Changing a minibinder against a Bdellovibrio DOMON-like protein

The target is a DOMON-like domain-containing protein from Bdellovibrio.

Target sequence: MNLLQPFVRTPLTEQFKISSDLQRVSSEKIEITFQFSGPLHKIQWPDPLIIESRQDELWKTTCLEAFLGAGSEPKDSYIEINCSPNGNWNAYSFSSYREGMTPSAHITVRLKEKSIQDQNAVFKIELHSTQAIATACIGLTAVTEFTDGEKAYWALRHPKSTADFHDKNGWKT

Starting binder sequence: SADHTRAELKRIGREMLAQGMSYREAALRAAAEAIRSPEQAERLEEVRETMSDEDLRRRLERFLNSR

In silico complex, binder last:
């Protein structure tokens, strides 16, 4: 498990720890775990759904994310996945740093497990692809919307003076 | 169908169950009333073909018990 860092440390973000890990199950299947500790009632959790679906702009509310690629240079292509705590999801292909964004035709994302308790939450996300998934370089990130309307941006590292999850200098190799 | 609020969808779901509708059918009808996009409609059709009665029951119960 890797501890995620908030982009801005505040009295609110200090009350939480968020950790994440990526485990390859096979060339076409990956499991990502997010673990939260702290006063979870202060996080705005997206409403439960009867049926989840693919949806754009999930990052506007509390959202779990991962970035996957074979290389760490700005020219290298990569995948971004998003998973809402309510199970809505998306996956995007980028041809290079923030360029060529298109929905991925090969990747699906499923919220496999979810547990939210007073002080702890666990989310297990399954990625399945019809093609082999490169994980030589990975970003693990989260957006938290709090009940007071504030947002925090969590990542392995924050290499810039702005929150930028796509910056591969913040990823792990 | 007309747009429904979460409260209206819960009321509809509870009423269907109270009238003896199965959990599967109540879940599918409530989900149909919640559709807002072609992607959601396509997903519902897939669910009709592939999702078990127990999974649909659990999802409906979770929804009815949510805020």
């Amino acid at each position: 498990m890797n501890l995620l860092q908030p982009f801005v440390r505040t009295p609110l973000t200090e009350q939480f720890k968020i950790s994440s890990d990526l485990q390859r199950v096979s060339s076409e299947k990956i499991e990502i775990t997010f673990q939260f500790s702290g006063p979870l009632h202060k996080i705005q959790w997206p409403d439960p759904l009867i049926i989840e679906s693919r949806q754009d702009e999930l990052w506007k509310t509390t959202c779990l994310e991962a970035f996957l690629g074979a290389g760490s240079e700005p020219k290298d292509s990569y995948i971004e996945i998003n998973c809402s705590p309510n199970g809505n999801w998306n996956a995007y292909s980028f041809s290079s740093y923030r360029e060529g964004m298109t929905p991925s035709a090969h990747i699906t994302v499923r919220l496999k497990e979810k547990s939210i308790q007073d002080q702890n939450a666990v989310f297990k996300i399954e990625l399945h692809s019809t093609q082999a998934i490169a994980t030589a370089c990975i970003g693990l990130t989260a957006v938290t919307e709090f009940t007071d309307g504030e947002k925090a941006y969590w990542a392995l590292r924050h290499p810039k003076s702005t929150a930028d999850f796509h910056d591969k200098n913040g990823w792990k190799t | 169908s007309a747009d429904h609020t979460r409260a209206e969808l819960k009321r509809i779901g509870r009423e269907m169950l109270a009238q003896g509708m199965s959990y599967r059918e109540a879940a599918l009808r409530a989900a149909a009333e919640a559709i807002r996009s072609p992607e959601q409609a396509e997903r519902l059709e897939e669910v009709r073909e592939t999702m078990s009665d127990e999974d649909l029951r659990r999802r409906l119960e979770r929804f009815l018990n949510s805020r």

All structures and effects on binding described here come from computation, and none has been measured.

1. What does Ala27→Glu do in the binder's second helix, where alanine just grazes the target's Ile50? Prediction: The modelled interaction gets much weaker, and the starting sequence remains the working design. The mutant has no reliable placement on the target, possibly because a larger, charged side chain fits poorly beside the nonpolar isoleucine.

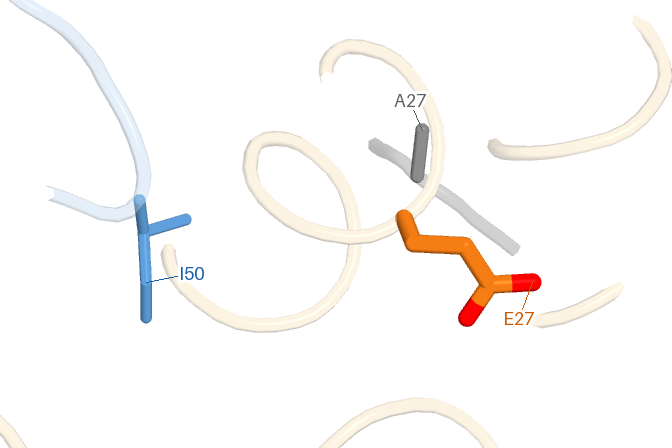
Ala27→Glu near the target's Ile50, with the old side chain gray, the new one orange and target residues blue. Each close-up shows one of several predicted models, with close polar atoms joined by dashes; the discussion ignores those that don't recur across predictions.

2. Phe63, in the binder's fourth helix, rests against the target's Ile50. What follows from Phe63→Gln? Prediction: The mutant ranks worse and is dropped. Its position on the target is uncertain, but a polar amide probably covers the isoleucine less well than an aromatic ring.

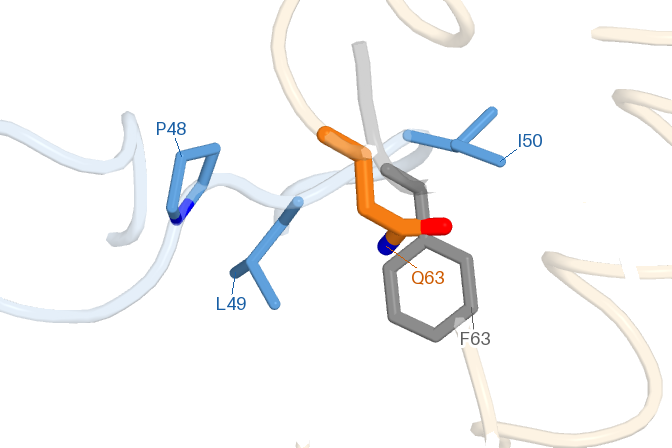
Phe63→Gln with the target's Pro48, Leu49 and Ile50.

3. How does Ala30→Val fare in the second helix, where alanine only brushes the target's Ile50? Prediction: Predicted affinity increases, and Val30 joins the working design. Valine sits snugly against that isoleucine, and its extra methyl groups likely bury more nonpolar surface.

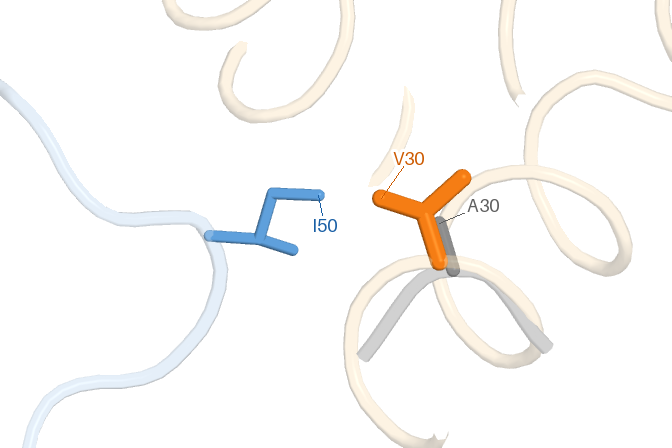
Ala30→Val beside the target's Ile50.

4. Does Arg11→Ala matter, at a first-helix position with no lasting target contact? Prediction: The ranking hardly moves, and Arg11 stays. Alanine makes no consistent contact either. Elsewhere, the binder's Arg43 comes near the target's Arg110, another positive charge, at no evident net cost.

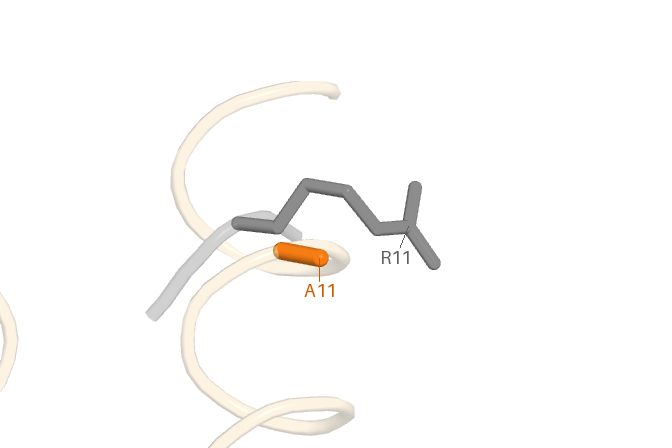
Arg11→Ala, with no target residue near enough to draw.

5. The binder's Leu60, in the fourth helix, lightly touches the target's Ile50. What about Leu60→Ile? Prediction: Predicted affinity is about the same, so leucine is retained. Isoleucine makes the same marginal contact, as might be expected from its similar size and nonpolar character.

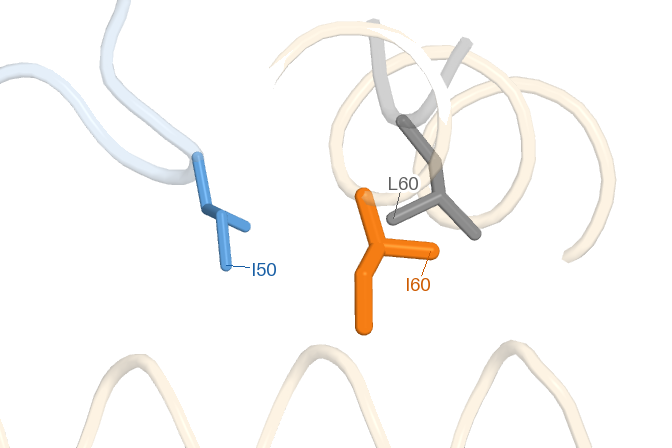
Leu60→Ile near the target's Ile50.

6. What comes of Met16→Tyr in the first helix, where methionine has no regular contact with the target? Prediction: The mutant ranks roughly level with the working design and is not adopted. Tyrosine also stays off the interface. The binder's Leu44 now meets the target's Ile51, without apparent benefit.

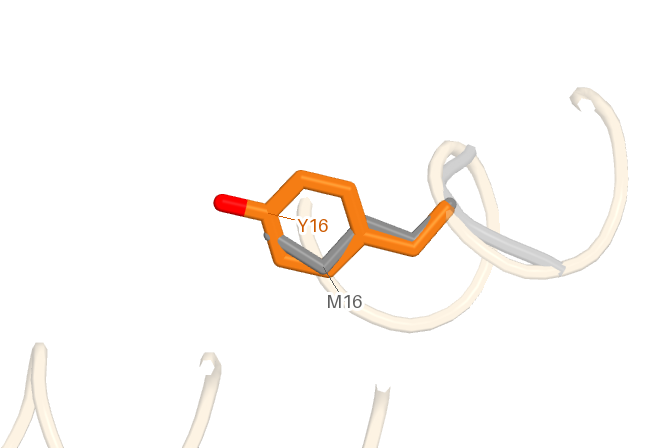
Met16→Tyr, with the old binder laid onto the new pose and no target residue close enough to show.

7. Arg43, in the binder's third helix, lies against the target's Ile51 and Ser53 and forms a salt bridge with its Glu52. What does Arg43→Leu do? Prediction: It is predicted to impair binding severely, and Arg43 stays. No dependable bound arrangement emerges. Leucine has neither the charge nor the reach to pair with the glutamate, which may explain the loss.

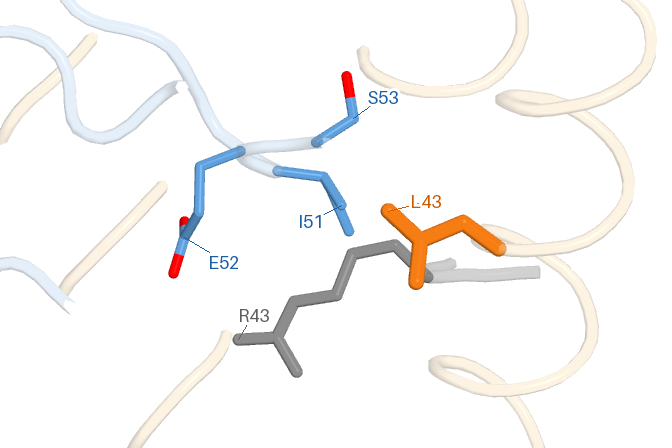
Arg43→Leu with the target's Ile51, Glu52 and Ser53.

8. The binder's Arg59, in the fourth helix, leans on the target's Ile50, hydrogen-bonds to that residue's backbone and forms a salt bridge with the target's Glu52. How does Arg59→Asn compare? Prediction: The modelled interaction is about as strong, and the working design keeps arginine. Asparagine loses the salt bridge but preserves the packing and hydrogen bond, while the binder's Arg43 settles against the target's Glu52 and nears its Arg110. The salt bridge from position 59 therefore seems dispensable.

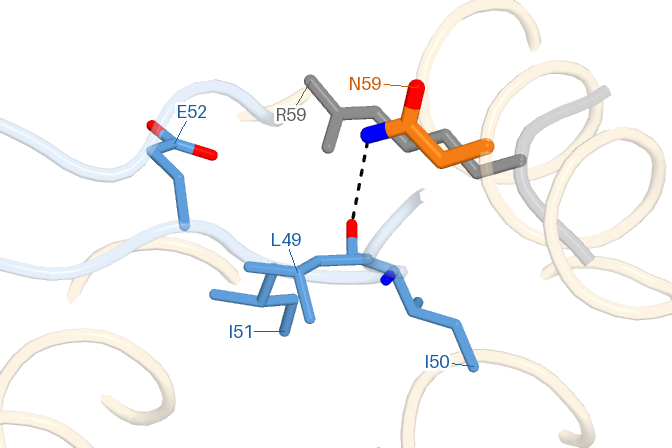
Arg59→Asn with the target's Leu49, Ile50, Ile51 and Glu52.

9. What happens with Glu39→Met in the third helix, where glutamate skims the target's Ser53 and Arg54? Prediction: The ranking is much the same, and the change is left out. Methionine lies against the target's Arg54, but the binder's Arg6 loses its hydrogen bond to the target's Pro48 backbone, and the binder's Arg59 its packing against the target's Ile50. Gain and losses may cancel.

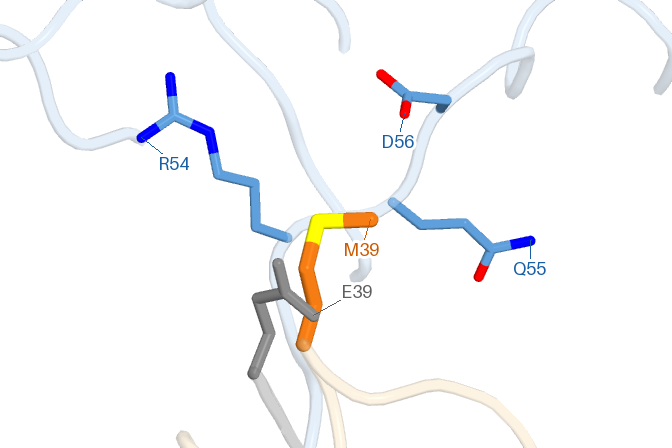
Glu39→Met with the target's Arg54, Gln55 and Asp56.

10. What if Arg59→Leu replaces the arginine that bonds with the target's Ile50 backbone and Glu52? Prediction: Predicted affinity decreases sharply, and the mutant is discarded. It cannot be placed with confidence. Unlike arginine and asparagine, leucine has no side-chain hydrogen-bond donor, suggesting that the backbone bond matters.

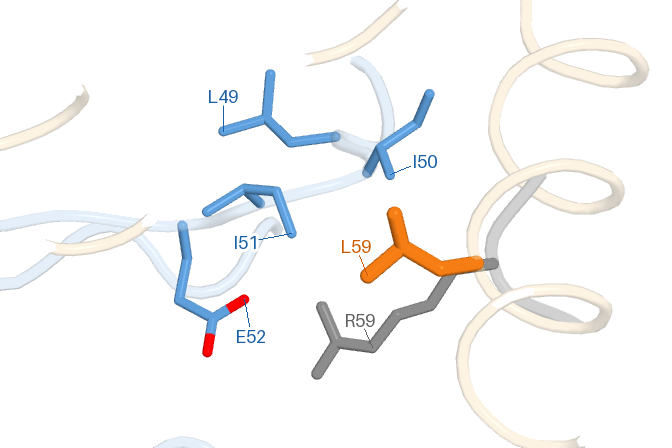
Arg59→Leu laid onto the earlier design's pose, with the target's Leu49, Ile50, Ile51 and Glu52.

11. The binder's Val30 sits against the target's Ile50. Does Val30→Leu alter anything? Prediction: Predicted binding is essentially unchanged, so valine remains. Leucine contacts the same isoleucine, and either nonpolar side chain appears able to cover it.

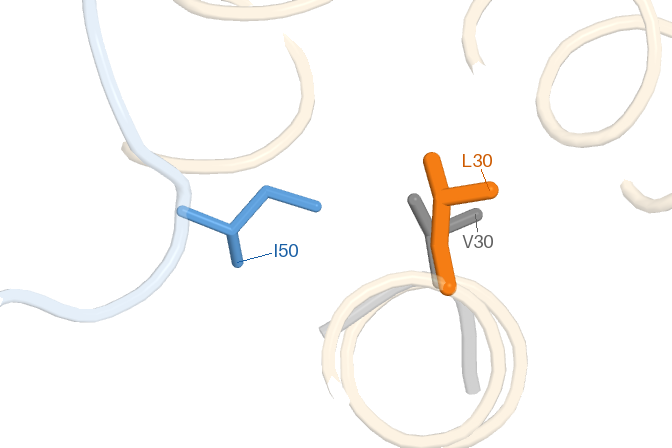
Val30→Leu beside the target's Ile50.

12. How does Leu60→Glu fare, given leucine's glancing contact with the target's Ile50? Prediction: This mutant ranks far worse and is set aside. Its bound position is unresolved. Since isoleucine is tolerated here, the site probably needs a nonpolar residue, whether for the interface or for the binder's own fold.

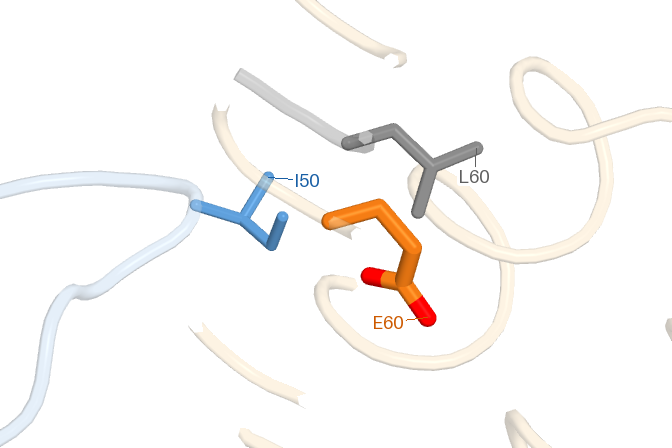
Leu60→Glu near the target's Ile50.

13. What does Arg59→Asp do at the position that engages the target's Ile50 and Glu52? Prediction: The change is predicted to diminish binding greatly and is not kept. No trustworthy complex results. Aspartate is close to asparagine in size, but lacks its hydrogen-bond donor and may also repel the target's Glu52.

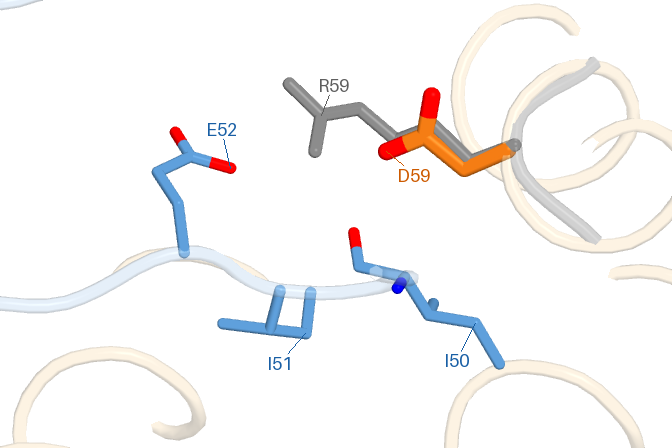
Arg59→Asp laid onto the earlier design's pose, with the target's Ile50, Ile51 and Glu52.

14. In the working design, Ala31 of the second helix nestles against the target's Ile50 and Ile51. What follows from Ala31→Asn? Prediction: The modelled interaction gets weaker, and alanine stays. The new contacts are uncertain, but a larger, polar group plausibly fits badly against these isoleucines.

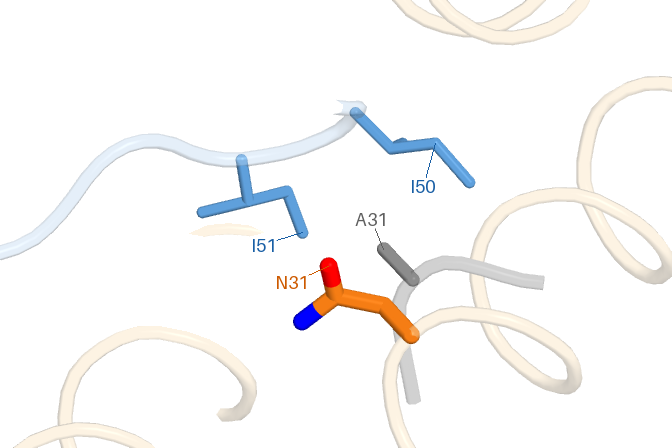
Ala31→Asn with the target's Ile50 and Ile51.

15. And Arg59→Ile, in place of the arginine contacting the target's Ile50 and Glu52? Prediction: The mutant ranks much worse, leaving the working design as it is. It finds no convincing placement. Like leucine and aspartate, isoleucine cannot donate a side-chain hydrogen bond to the target's backbone, the likely common cause.

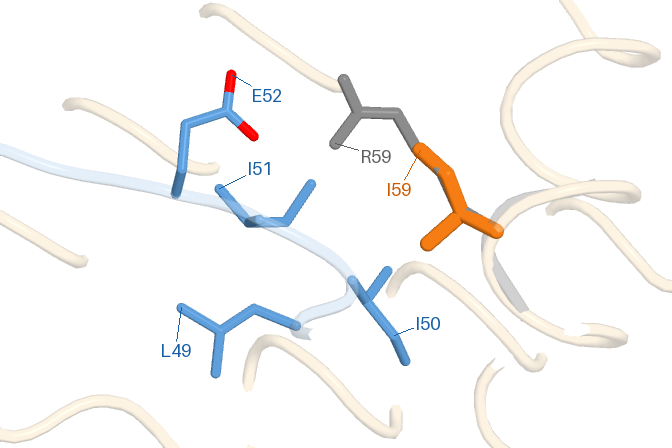
Arg59→Ile laid onto the earlier design's pose, with the target's Leu49, Ile50, Ile51 and Glu52.

16. Val47, in the binder's third helix, rests on the target's Ile51. What is the effect of Val47→Phe? Prediction: It is predicted to boost binding greatly, and Phe47 enters the working design alongside Val30. The ring meets the same isoleucine and probably covers more of it. The binder's Gln40 also gains a hydrogen bond to the target's Glu52 backbone, which may contribute, and the binder's Arg43 lies against the target's Arg110 despite their like charges.

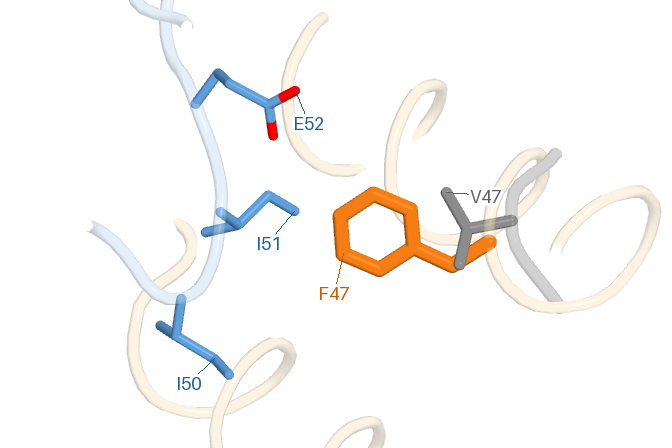
Val47→Phe, with the old binder laid onto the new pose, beside the target's Ile50, Ile51 and Glu52.

17. The binder's Ala31 now contacts the target's Ile51. How does Ala31→Ile compare? Prediction: Predicted affinity decreases, so Ala31 is retained. The new side chain reaches both Ile50 and Ile51 of the target, and the binder's Gln40 also meets the latter, but the binder's Leu60 loses the packing it has by now against the target's Ile50. As with asparagine, extra bulk here may crowd the interface.

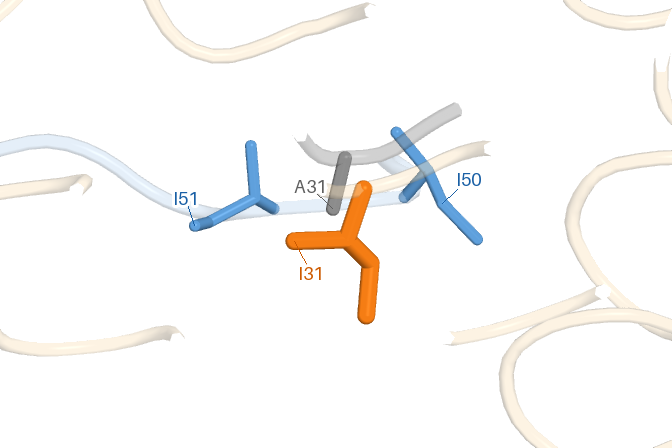
Ala31→Ile with the target's Ile50 and Ile51.

18. What does His4→Lys do in a loop near the binder's N-terminus, where histidine has no persistent target contact? Prediction: The mutant ranks worse and is not carried forward. Lysine has no such contact either, and the binder's Gln40 gains a contact with the target's Ile51. The contacts do not explain this result.

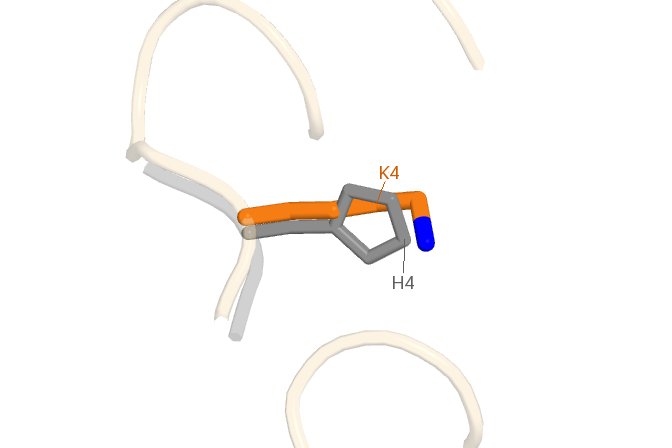
His4→Lys, with no target residue within drawing range.

19. Leu44, in the binder's third helix, only just reaches the target's Ile51. Does Leu44→Ala make a difference? Prediction: The modelled interaction holds about steady, and leucine stays. Alanine makes a similarly faint contact, suggesting that the longer side chain adds little here.

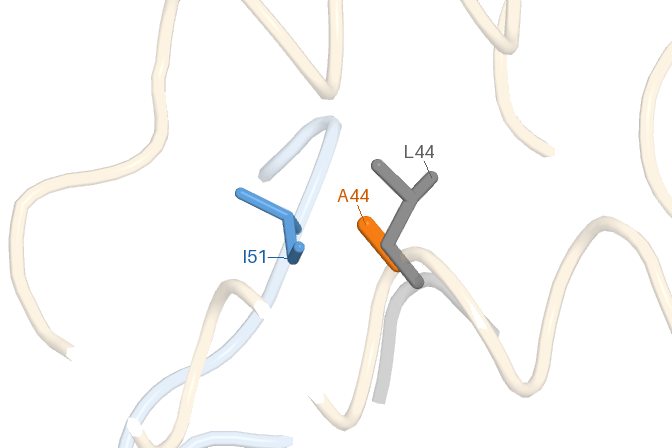
Leu44→Ala near the target's Ile51.

The best design overall carries Ala30→Val + Val47→Phe. It ranks far better than the start, and its interface is predicted with confidence.

Final binder sequence: SADHTRAELKRIGREMLAQGMSYREAALRVAAEAIRSPEQAERLEEFRETMSDEDLRRRLERFLNSR

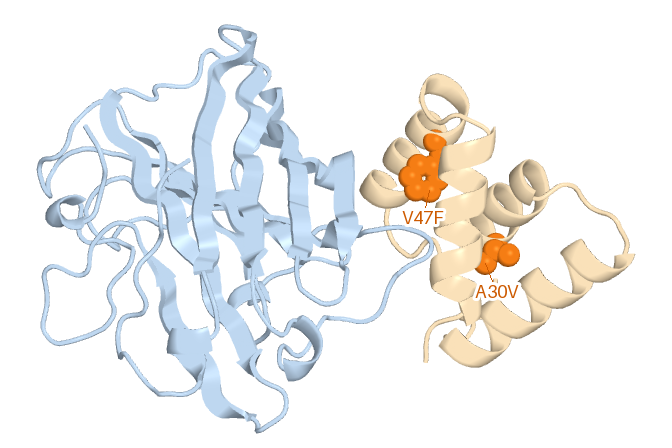
The final complex, with the target pale blue, the binder pale orange and the side chains from Ala30→Val + Val47→Phe as orange spheres.

What does this target want from a binder? The predictions favor nonpolar cover for Ile50 and Ile51, neighbors in a target loop. The binder's Val30, Leu60 and Phe63 gather around the first, and its Ala31 and Phe47 meet the second. Favored choices in the binder are valine or leucine at 30, a small alanine at 31, leucine or isoleucine at 60, and phenylalanine at 47 and 63.

Around this patch, the predictions favor specific polar contacts. Binder position 59 appears to need a donor, arginine or asparagine, for the target's Ile50 backbone, and position 43 suits an arginine that pairs with the target's Glu52. In the final model, the binder's Arg6, Gln40 and Arg62 also hydrogen-bond to the target's backbone at Pro48, Glu52 and Lys114 respectively, and its Glu46 pairs with the target's Arg110, though no mutant tests these residues directly.

In the binder, the predictions disfavor glutamate at 27 or 60, added bulk at 31, leucine at 43, glutamine at 63, nonpolar or acidic residues at 59 and, for unclear reasons, lysine at 4.